User: A tryptophan in a surface loop marks this site on an XRE family transcriptional regulator from Mammaliicoccus. How does the starting minibinder meet it?

Target: MNHTGYRIKQRREELGFSTYKLAKLINVNQSTISRYETGQTTKLTPQIVEKLSIALSTTPAYIMGWVNVPEAYEDEEDSRLINESIQLLRVLSKEKKQQAYKYINELSNNN

Starting binder: MFEKVAEVAQEAVALLEEAKNLKGLSEEEKEELREQMEAIAEKHGQETANVFQENLGKMSKKEIRELEREALYEYAMFEKVYNEFMEVVAKN

In silico complex, binder last:
């Protein structure tokens, strides 16, 4: 019945987060996360779904069950670019990984 | 682009209004009404998924985020009707 709760739980467990950790990330009580995951609440507002998608590194549409891929939307070219960027990061020295992270973080803040 | 989603939401509104006018329902009658609403909810979710299936390869990231916001709004409106329906049936 409530596929959204299942997806929240599954994604949280994939990331290794406790319900306590997720609750802190989106600023709710731990019991509230449990209720979302079991479908015991109908208070999944758009704002909460947006916060969940960010905290779980996924999309609102995935959380809601409207798409089946947890990764952010991109066309095939964006997917290729992301995958190639990951491969480049894997071979960088630790120092250069840190530099790349800082630059990506700056870009994301201006998005 | 959400026209079919809205049509399904109107089916839920109609069922809610029907339920408000009923009295003295047996548990079997209550369960039948719940099953009808669950079928509408499944249809609503599927029609929303169809919107994404038809559009993901055709839109920019910004356009898809806007689609998500509209879909979340439509779902919130539907959920309000769904919850009111379940309360009406339970109190009957």

Advisor: The structures and all effects on binding are a model's predictions, with no assay behind them. Target Trp66 is surrounded by Thr48, Ala49 and Phe52 from the binder's second helix and Ala71, Leu72 and Tyr75 from its third. Also on the third helix, binder Glu68 hydrogen-bonds to target Tyr73 and the backbone of target Ala61, while binder Lys61 forms a salt bridge with target Asp78.

User: The first candidate is p.Glu68Ala + p.Leu72Phe, replacing that glutamate and a leucine lying against target Pro46, Val49, Met64 and Trp66. Is that a gain or a loss for binding?

Advisor: A large predicted loss. No reliable binding arrangement emerges. Alanine cannot make the glutamate's hydrogen bonds, and phenylalanine may crowd the leucine's space, so either could be responsible.

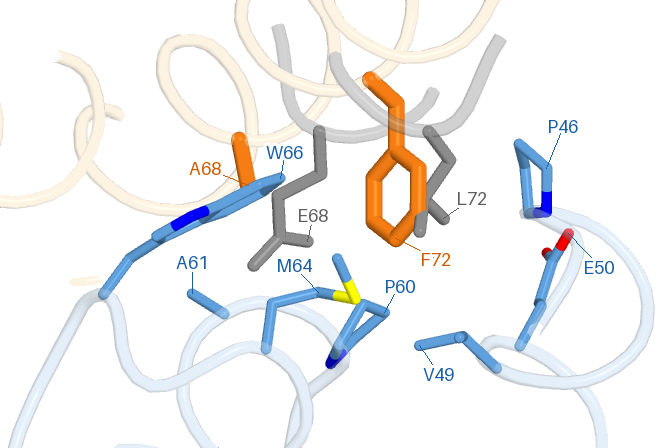
The substitutions p.Glu68Ala + p.Leu72Phe, with old side chains in gray, new ones in orange, and target residues including Pro46, Ala61 and Trp66 in blue. Throughout, dashed lines are the polar contacts of just the one model drawn; the text counts only contacts that most of the models share.

User: Does p.Glu68Leu + p.Glu79Thr improve the fit? Besides the hydrogen-bonding glutamate, it replaces Glu79, farther along the third helix and grazing target Thr42 and Leu44.

Advisor: No, predicted binding is far worse, and the binder has no dependable placement. Leucine offers bulk without hydrogen bonds, which may be the problem.

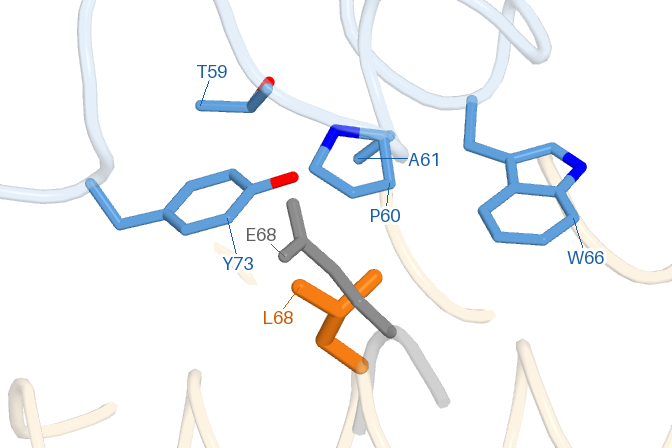
The p.Glu68Leu site with target Pro60, Ala61 and Tyr73.

User: What happens to affinity with p.Lys61Met + p.Ala71Ile? The lysine pairs with target Asp78 and rests on target Tyr73; the alanine meets target Trp66.

Advisor: Predicted affinity falls. Methionine touches target Tyr73 and Glu74 but forms no salt bridge. Isoleucine still meets target Trp66, while binder Thr48 and Tyr75 lose it, perhaps through crowding. New polar contacts elsewhere apparently do not compensate.

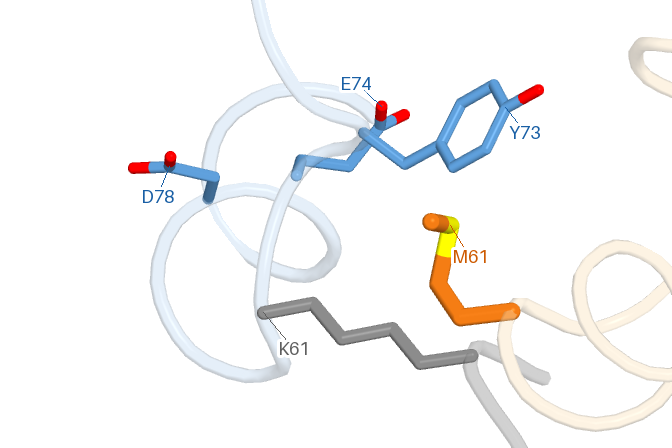
The p.Lys61Met site with target Tyr73, Glu74 and Asp78.

User: Would p.Leu56Ala + p.Glu68Met help or hurt? Leu56, in a binder loop, only brushes target Val67 and Tyr73, whereas Glu68 sits against target Pro60, Ala61 and Tyr73.

Advisor: It is predicted to hurt badly, leaving no credible complex. The leucine makes so little contact that the missing glutamate is the likelier cause.

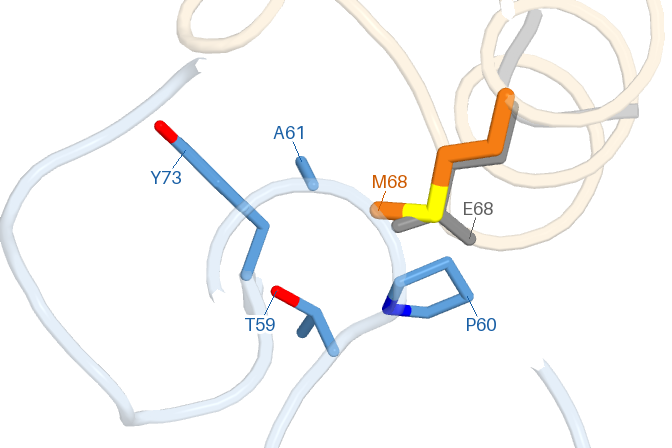
The p.Glu68Met site with target Pro60, Ala61 and Tyr73.

User: Does p.Ile64Met + p.Tyr73Lys improve complementarity? On the third helix, binder Ile64 touches target Tyr73, while the binder's own Tyr73 has no lasting target contact.

Advisor: Yes, predicted binding improves, and this becomes the working design. Methionine keeps the contact with target Tyr73. Binder Tyr75 gains target Pro46 and a hydrogen bond to the backbone of target Leu44, while binder Leu72 trades target Pro46, Val49 and Met64 for Pro60. The helix seems to settle differently, through either substitution or both.

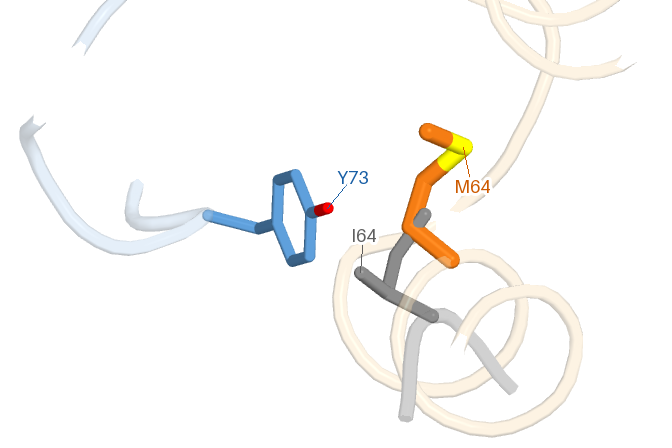
The p.Ile64Met site with target Tyr73.

User: How does affinity respond to p.Val51Ile + p.Ala76Gly? The second-helix valine has no regular target partner, and the third-helix alanine now just grazes target Pro46.

Advisor: Computed affinity rises, and both substitutions join the working design. Neither new residue adds a contact, but binder Leu72 reaches target Glu50, and binder Glu79 meets target Lys43 and Thr45. The benefit looks indirect, possibly a closer approach of the helix.

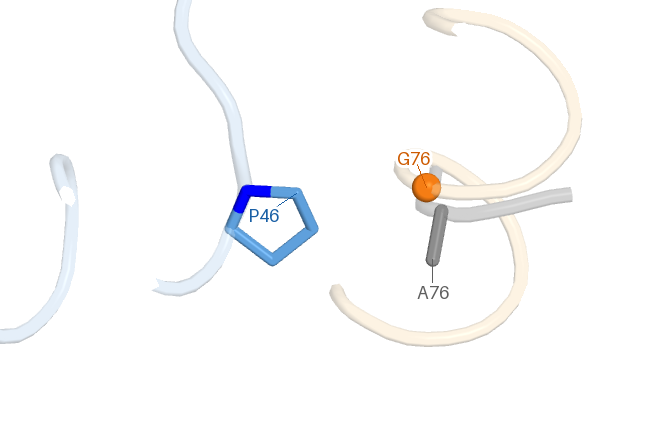
The p.Ala76Gly site with target Pro46.

User: Is p.Leu56Met + p.Tyr82Asn a gain or a loss? Leu56 currently has no consistent contact; Tyr82, on the third helix, lies against target Thr41, Thr42 and Lys43.

Advisor: Neither, as modelled, so the working design stands. Methionine reaches target Val67, asparagine merely skims target Thr42, and binder Glu79 and Asn83 let go of target Lys43. These changes may offset each other.

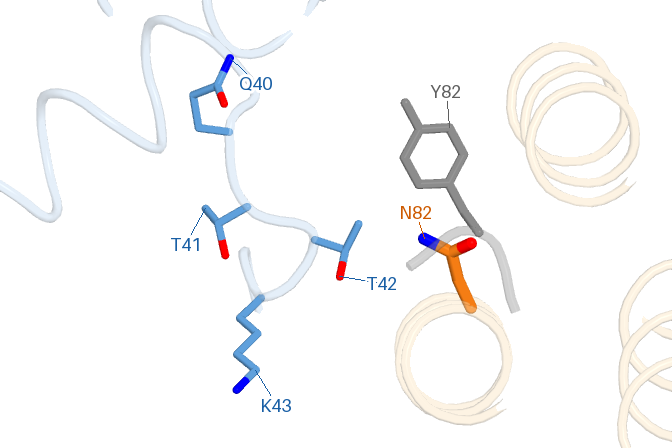
The p.Tyr82Asn site with target Thr41, Thr42 and Lys43.

User: Does p.Glu38Ser + p.Leu56Ile make a better interface? Glu38, on the second helix, brushes target Lys43, and Leu56 remains unengaged.

Advisor: No, expected binding is about the same, and the pair is not kept. Neither new residue holds the target, and the contacts lost elsewhere, with target Lys43 and Tyr73, seem to cost little.

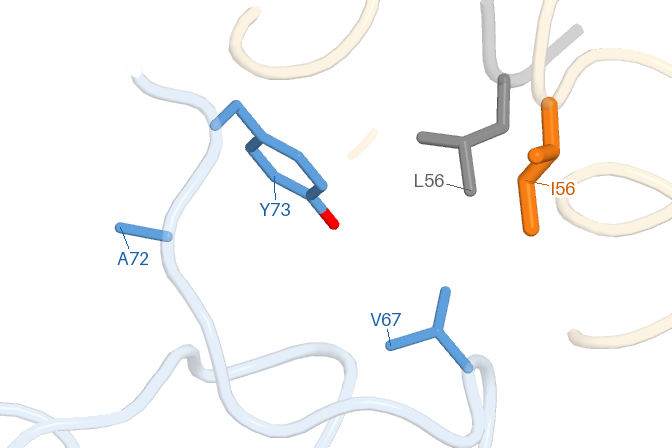
The p.Leu56Ile site with target Val67, Ala72 and Tyr73.

User: What does p.Tyr82Phe + p.Met86Leu do to affinity? The tyrosine covers target Thr41 through Lys43; the methionine, a turn later, scarcely reaches target Thr41.

Advisor: Predicted affinity holds steady, leaving the working design unchanged. Both new side chains meet target Thr42, and binder Asn83 shifts its hydrogen bonding from target Lys43 to Thr42, apparently an even exchange.

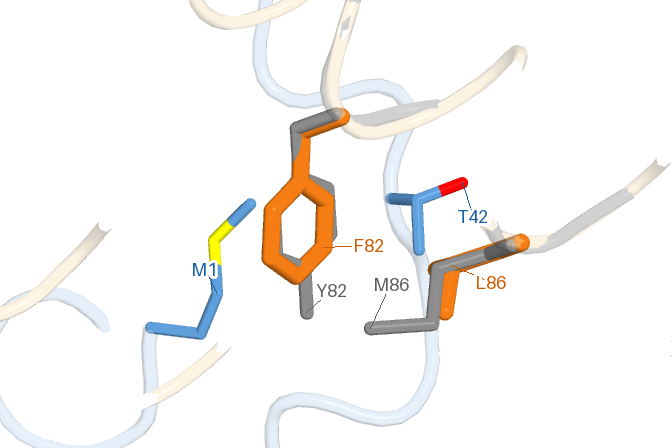
The p.Tyr82Phe + p.Met86Leu sites with target Met1 and Thr42, the old binder overlaid on the new pose.

User: Would binding gain or lose from p.Glu79Leu + p.Tyr82Trp? The glutamate lies along target Lys43, Leu44 and Thr45, and the tyrosine along target Thr41 through Lys43.

Advisor: It gains in the prediction, making this the working design. Leucine contacts target Lys43 and Thr45, tryptophan rests on that same lysine, and binder Leu56 picks up target Ala72. Nonpolar side chains plausibly suit the carbon-rich parts of lysine and threonine, although binder Asn83 loses its hydrogen bond and neither substitution can be credited alone.

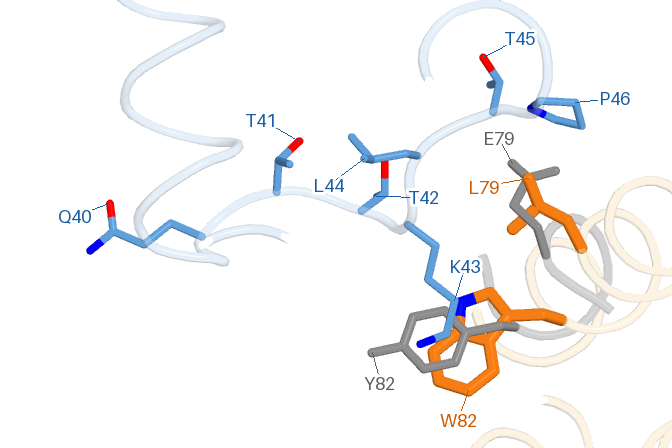
The p.Glu79Leu + p.Tyr82Trp sites along target Gln40 through Pro46.

User: Is the fit better with p.Ala49Gly + p.Glu68Gly? The alanine touches target Trp66, and the glutamate bonds to target Ala61 and Tyr73.

Advisor: No, modelled binding worsens. Both glycines only graze target Trp66, and the salt bridge to target Asp78 disappears along with the glutamate's hydrogen bonds. Glycine may also loosen the helices here.

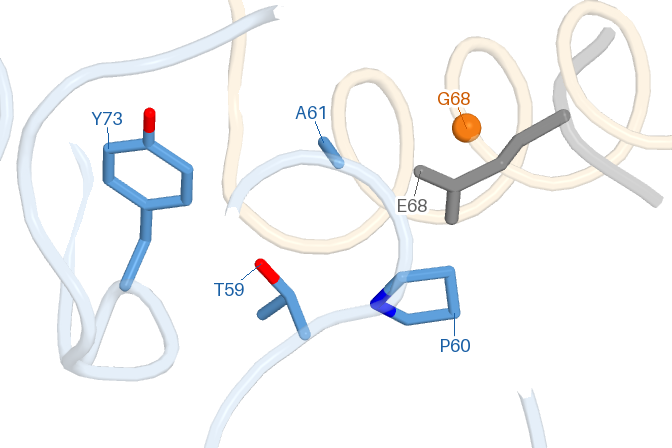
The p.Glu68Gly site with target Pro60, Ala61 and Tyr73.

User: Where does affinity go with p.Lys61His + p.Glu68Met, replacing the residues that pair with target Asp78 and hydrogen-bond to target Ala61 and Tyr73?

Advisor: It is predicted to fall. Histidine lies against target Tyr73 and Glu74, and methionine against target Thr59 and Ala61. Simple packing seems a poor replacement for the lost polar links.

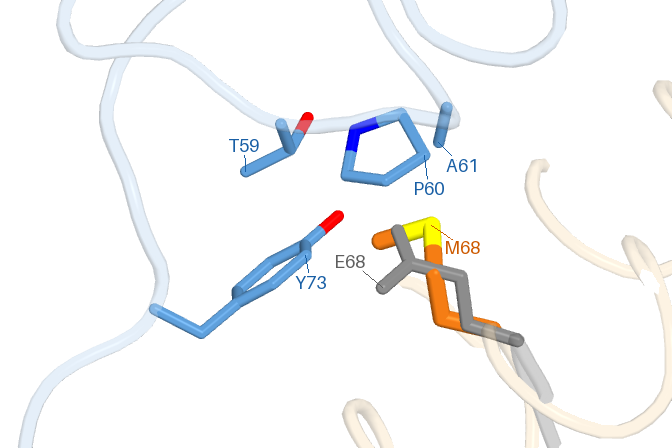
The p.Glu68Met site with target Thr59, Ala61 and Tyr73.

User: Is p.Ala49Met + p.Leu79His a gain or a loss? The alanine sits on target Trp66, the leucine on target Lys43 and Thr45.

Advisor: A predicted loss. Methionine keeps target Trp66, and histidine hydrogen-bonds to the backbone of target Thr41 and Thr42. However, the salt bridge to target Asp78 and binder Glu68's bond to target Tyr73 both vanish, suggesting that the new bonds come at the expense of fit elsewhere.

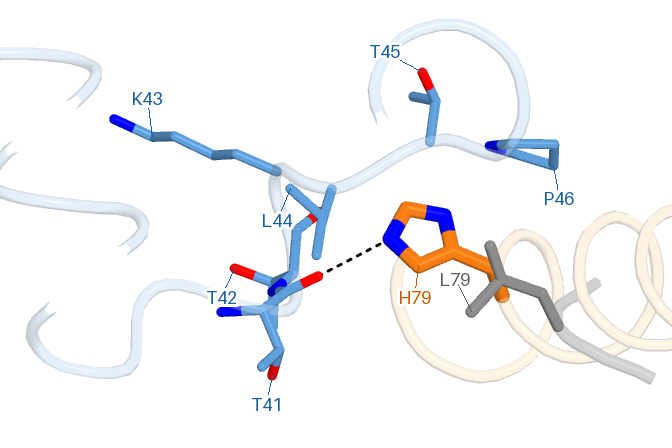
The p.Leu79His site with target Thr41, Thr42 and Thr45.

User: Does p.Leu56Ile + p.Leu79Ala improve complementarity? Leu56 now contacts target Ala72 and Tyr73, and Leu79 target Lys43 and Thr45.

Advisor: No, computed binding weakens. Isoleucine only brushes target Val67, and alanine appears too short to reach the target. The earlier neutral result with p.Leu56Ile points toward the alanine, though Leu56 now has contacts to lose.

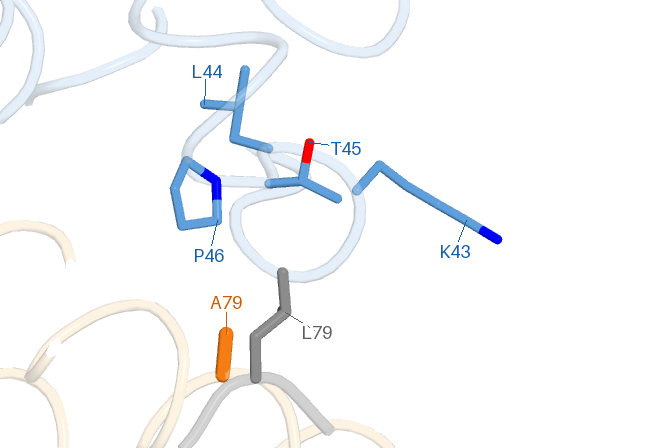
The p.Leu79Ala site with target Lys43 through Pro46.

User: What happens to affinity with p.Phe52Met + p.Tyr75Val? The phenylalanine contacts target Ala61, Trp66 and Val67; the tyrosine bonds to target Leu44 and touches target Pro46, Met64 and Trp66.

Advisor: Predicted affinity drops sharply, with no trustworthy docking. Removing both rings probably dismantles the enclosure around the target's tryptophan.

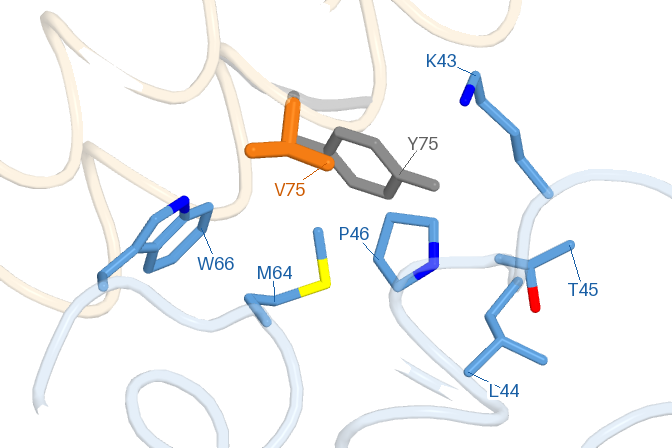
The p.Tyr75Val site with target Leu44, Met64 and Trp66, the variant overlaid on the earlier design's pose.

User: Would p.Glu68Ile + p.Tyr75Val help or hurt? Both original residues hydrogen-bond to the target's backbone, at Ala61 and Leu44 respectively.

Advisor: It hurts predicted binding severely, and the binder's position is uncertain. Neither replacement can make those bonds, and both are beta-branched, which may suit the helix less well.

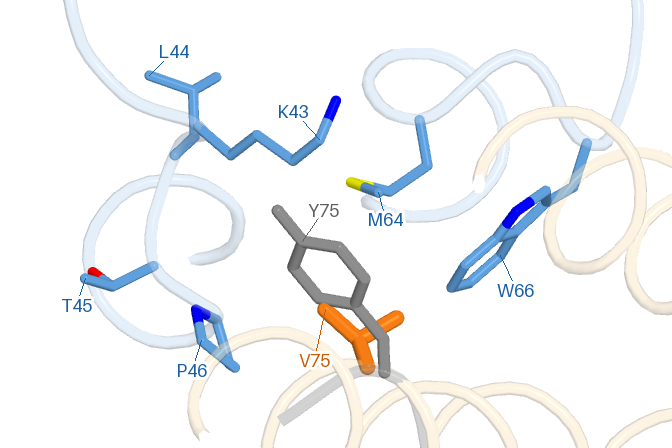
The p.Tyr75Val site with target Leu44, Pro46 and Trp66, this variant superimposed on the earlier design's pose.

User: Does p.Glu68Thr + p.Leu72Arg match the target better? The glutamate meets target Pro60, Ala61 and Tyr73, the leucine target Glu50, Pro60 and Trp66.

Advisor: No, expected binding is much worse, with no convincing bound structure. Threonine is probably too short to reproduce the glutamate's bonds. Arginine could in principle pair with target Glu50, but may put charge into a largely nonpolar patch.

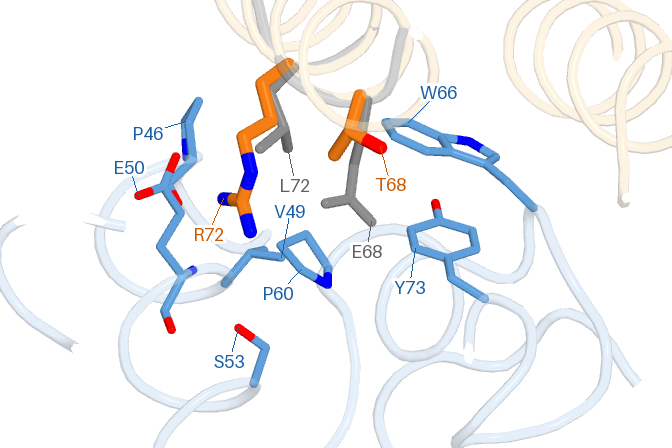
The p.Glu68Thr + p.Leu72Arg sites with target Glu50, Pro60, Trp66 and Tyr73, the variant overlaid on the earlier design's pose.

User: How does affinity change with p.Lys61Asp + p.Leu79Asn? The lysine pairs with target Asp78, and the leucine covers target Lys43 and Thr45.

Advisor: Modelled affinity falls. Aspartate finds a hydrogen bond to the backbone of target Glu74 but cannot keep the salt bridge, while asparagine just skims target Leu44 and Thr45. Charge reversal and lost packing could both contribute.

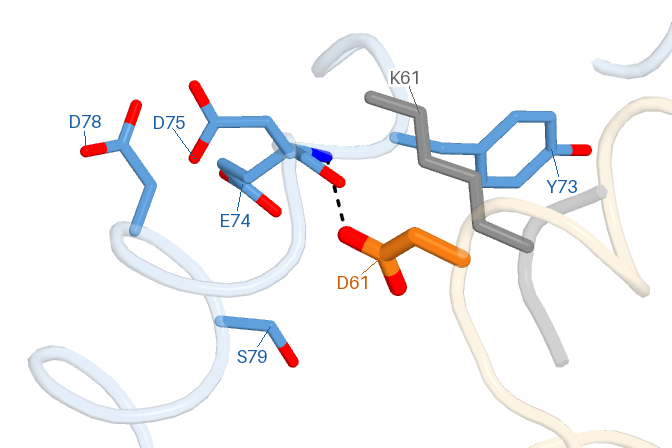
The p.Lys61Asp site with target Tyr73, Glu74 and Asp78.

User: Is p.Glu38Trp + p.Leu79Phe a gain or a loss? The glutamate lightly touches target Lys43, and the leucine rests on target Lys43 and Thr45.

Advisor: A large predicted loss. Tryptophan hardly reaches target Met1, and phenylalanine contacts target Thr42, Leu44 and Thr45. Binder Leu56, Leu72 and Trp82 lose target Ala72, Glu50 and Lys43 respectively. Added bulk may shift the binder, but the contacts do not fully explain so steep a drop.

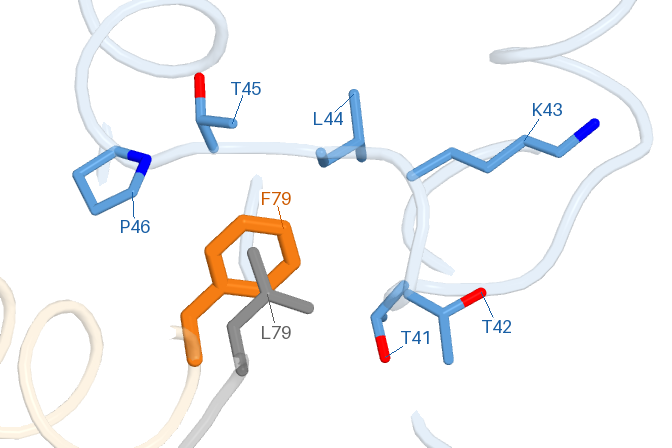
The p.Leu79Phe site with target Thr42, Leu44 and Thr45.

User: Which design ranks highest overall?

Advisor: The one carrying p.Val51Ile + p.Ile64Met + p.Tyr73Lys + p.Ala76Gly + p.Glu79Leu + p.Tyr82Trp. Its predicted binding is far better than the start's, and its interface is modelled with confidence.

Final binder: MFEKVAEVAQEAVALLEEAKNLKGLSEEEKEELREQMEAIAEKHGQETANIFQENLGKMSKKEMRELEREALKEYGMFLKVWNEFMEVVAKN

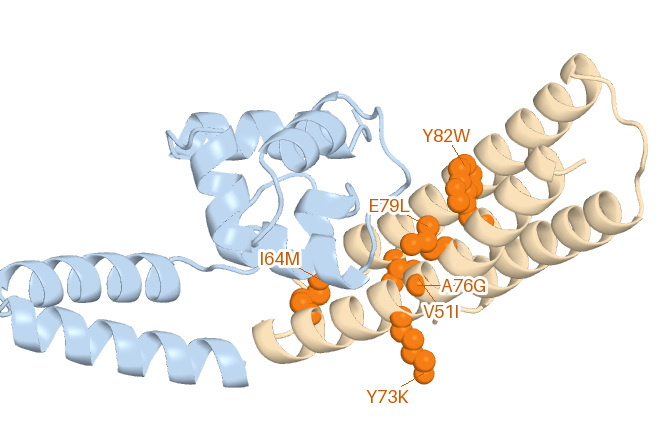
The whole final complex, with the target pale blue, the binder pale orange, and side chains that differ from the start as orange spheres.

User: What does this target want from a binder?

Advisor: The predictions favor a largely nonpolar enclosure for target Trp66: small residues at binder positions 48, 49 and 71, an aromatic ring at 52, leucine at 72, and a tyrosine at 75 that also bonds to the target's backbone. They favor glutamate at binder position 68 for target Ala61 and Tyr73, and lysine at binder position 61 opposite target Asp78.

Along target Lys43 and Thr45, binder Leu79 with Trp82 does best, although position 82 tolerates variety. Binder Leu56 and Met64 supply nonpolar contact with target Tyr73, and binder Ile51, Lys73 and Gly76 may help indirectly.

Because the substitutions come in pairs, each single-position preference is an inference. With that caution, the predictions argue against replacing binder Glu68, removing the positive charge at 61, stripping the rings from 52 and 75, putting extra bulk or charge at 72, or exchanging Leu79 for a tiny, polar or aromatic side chain.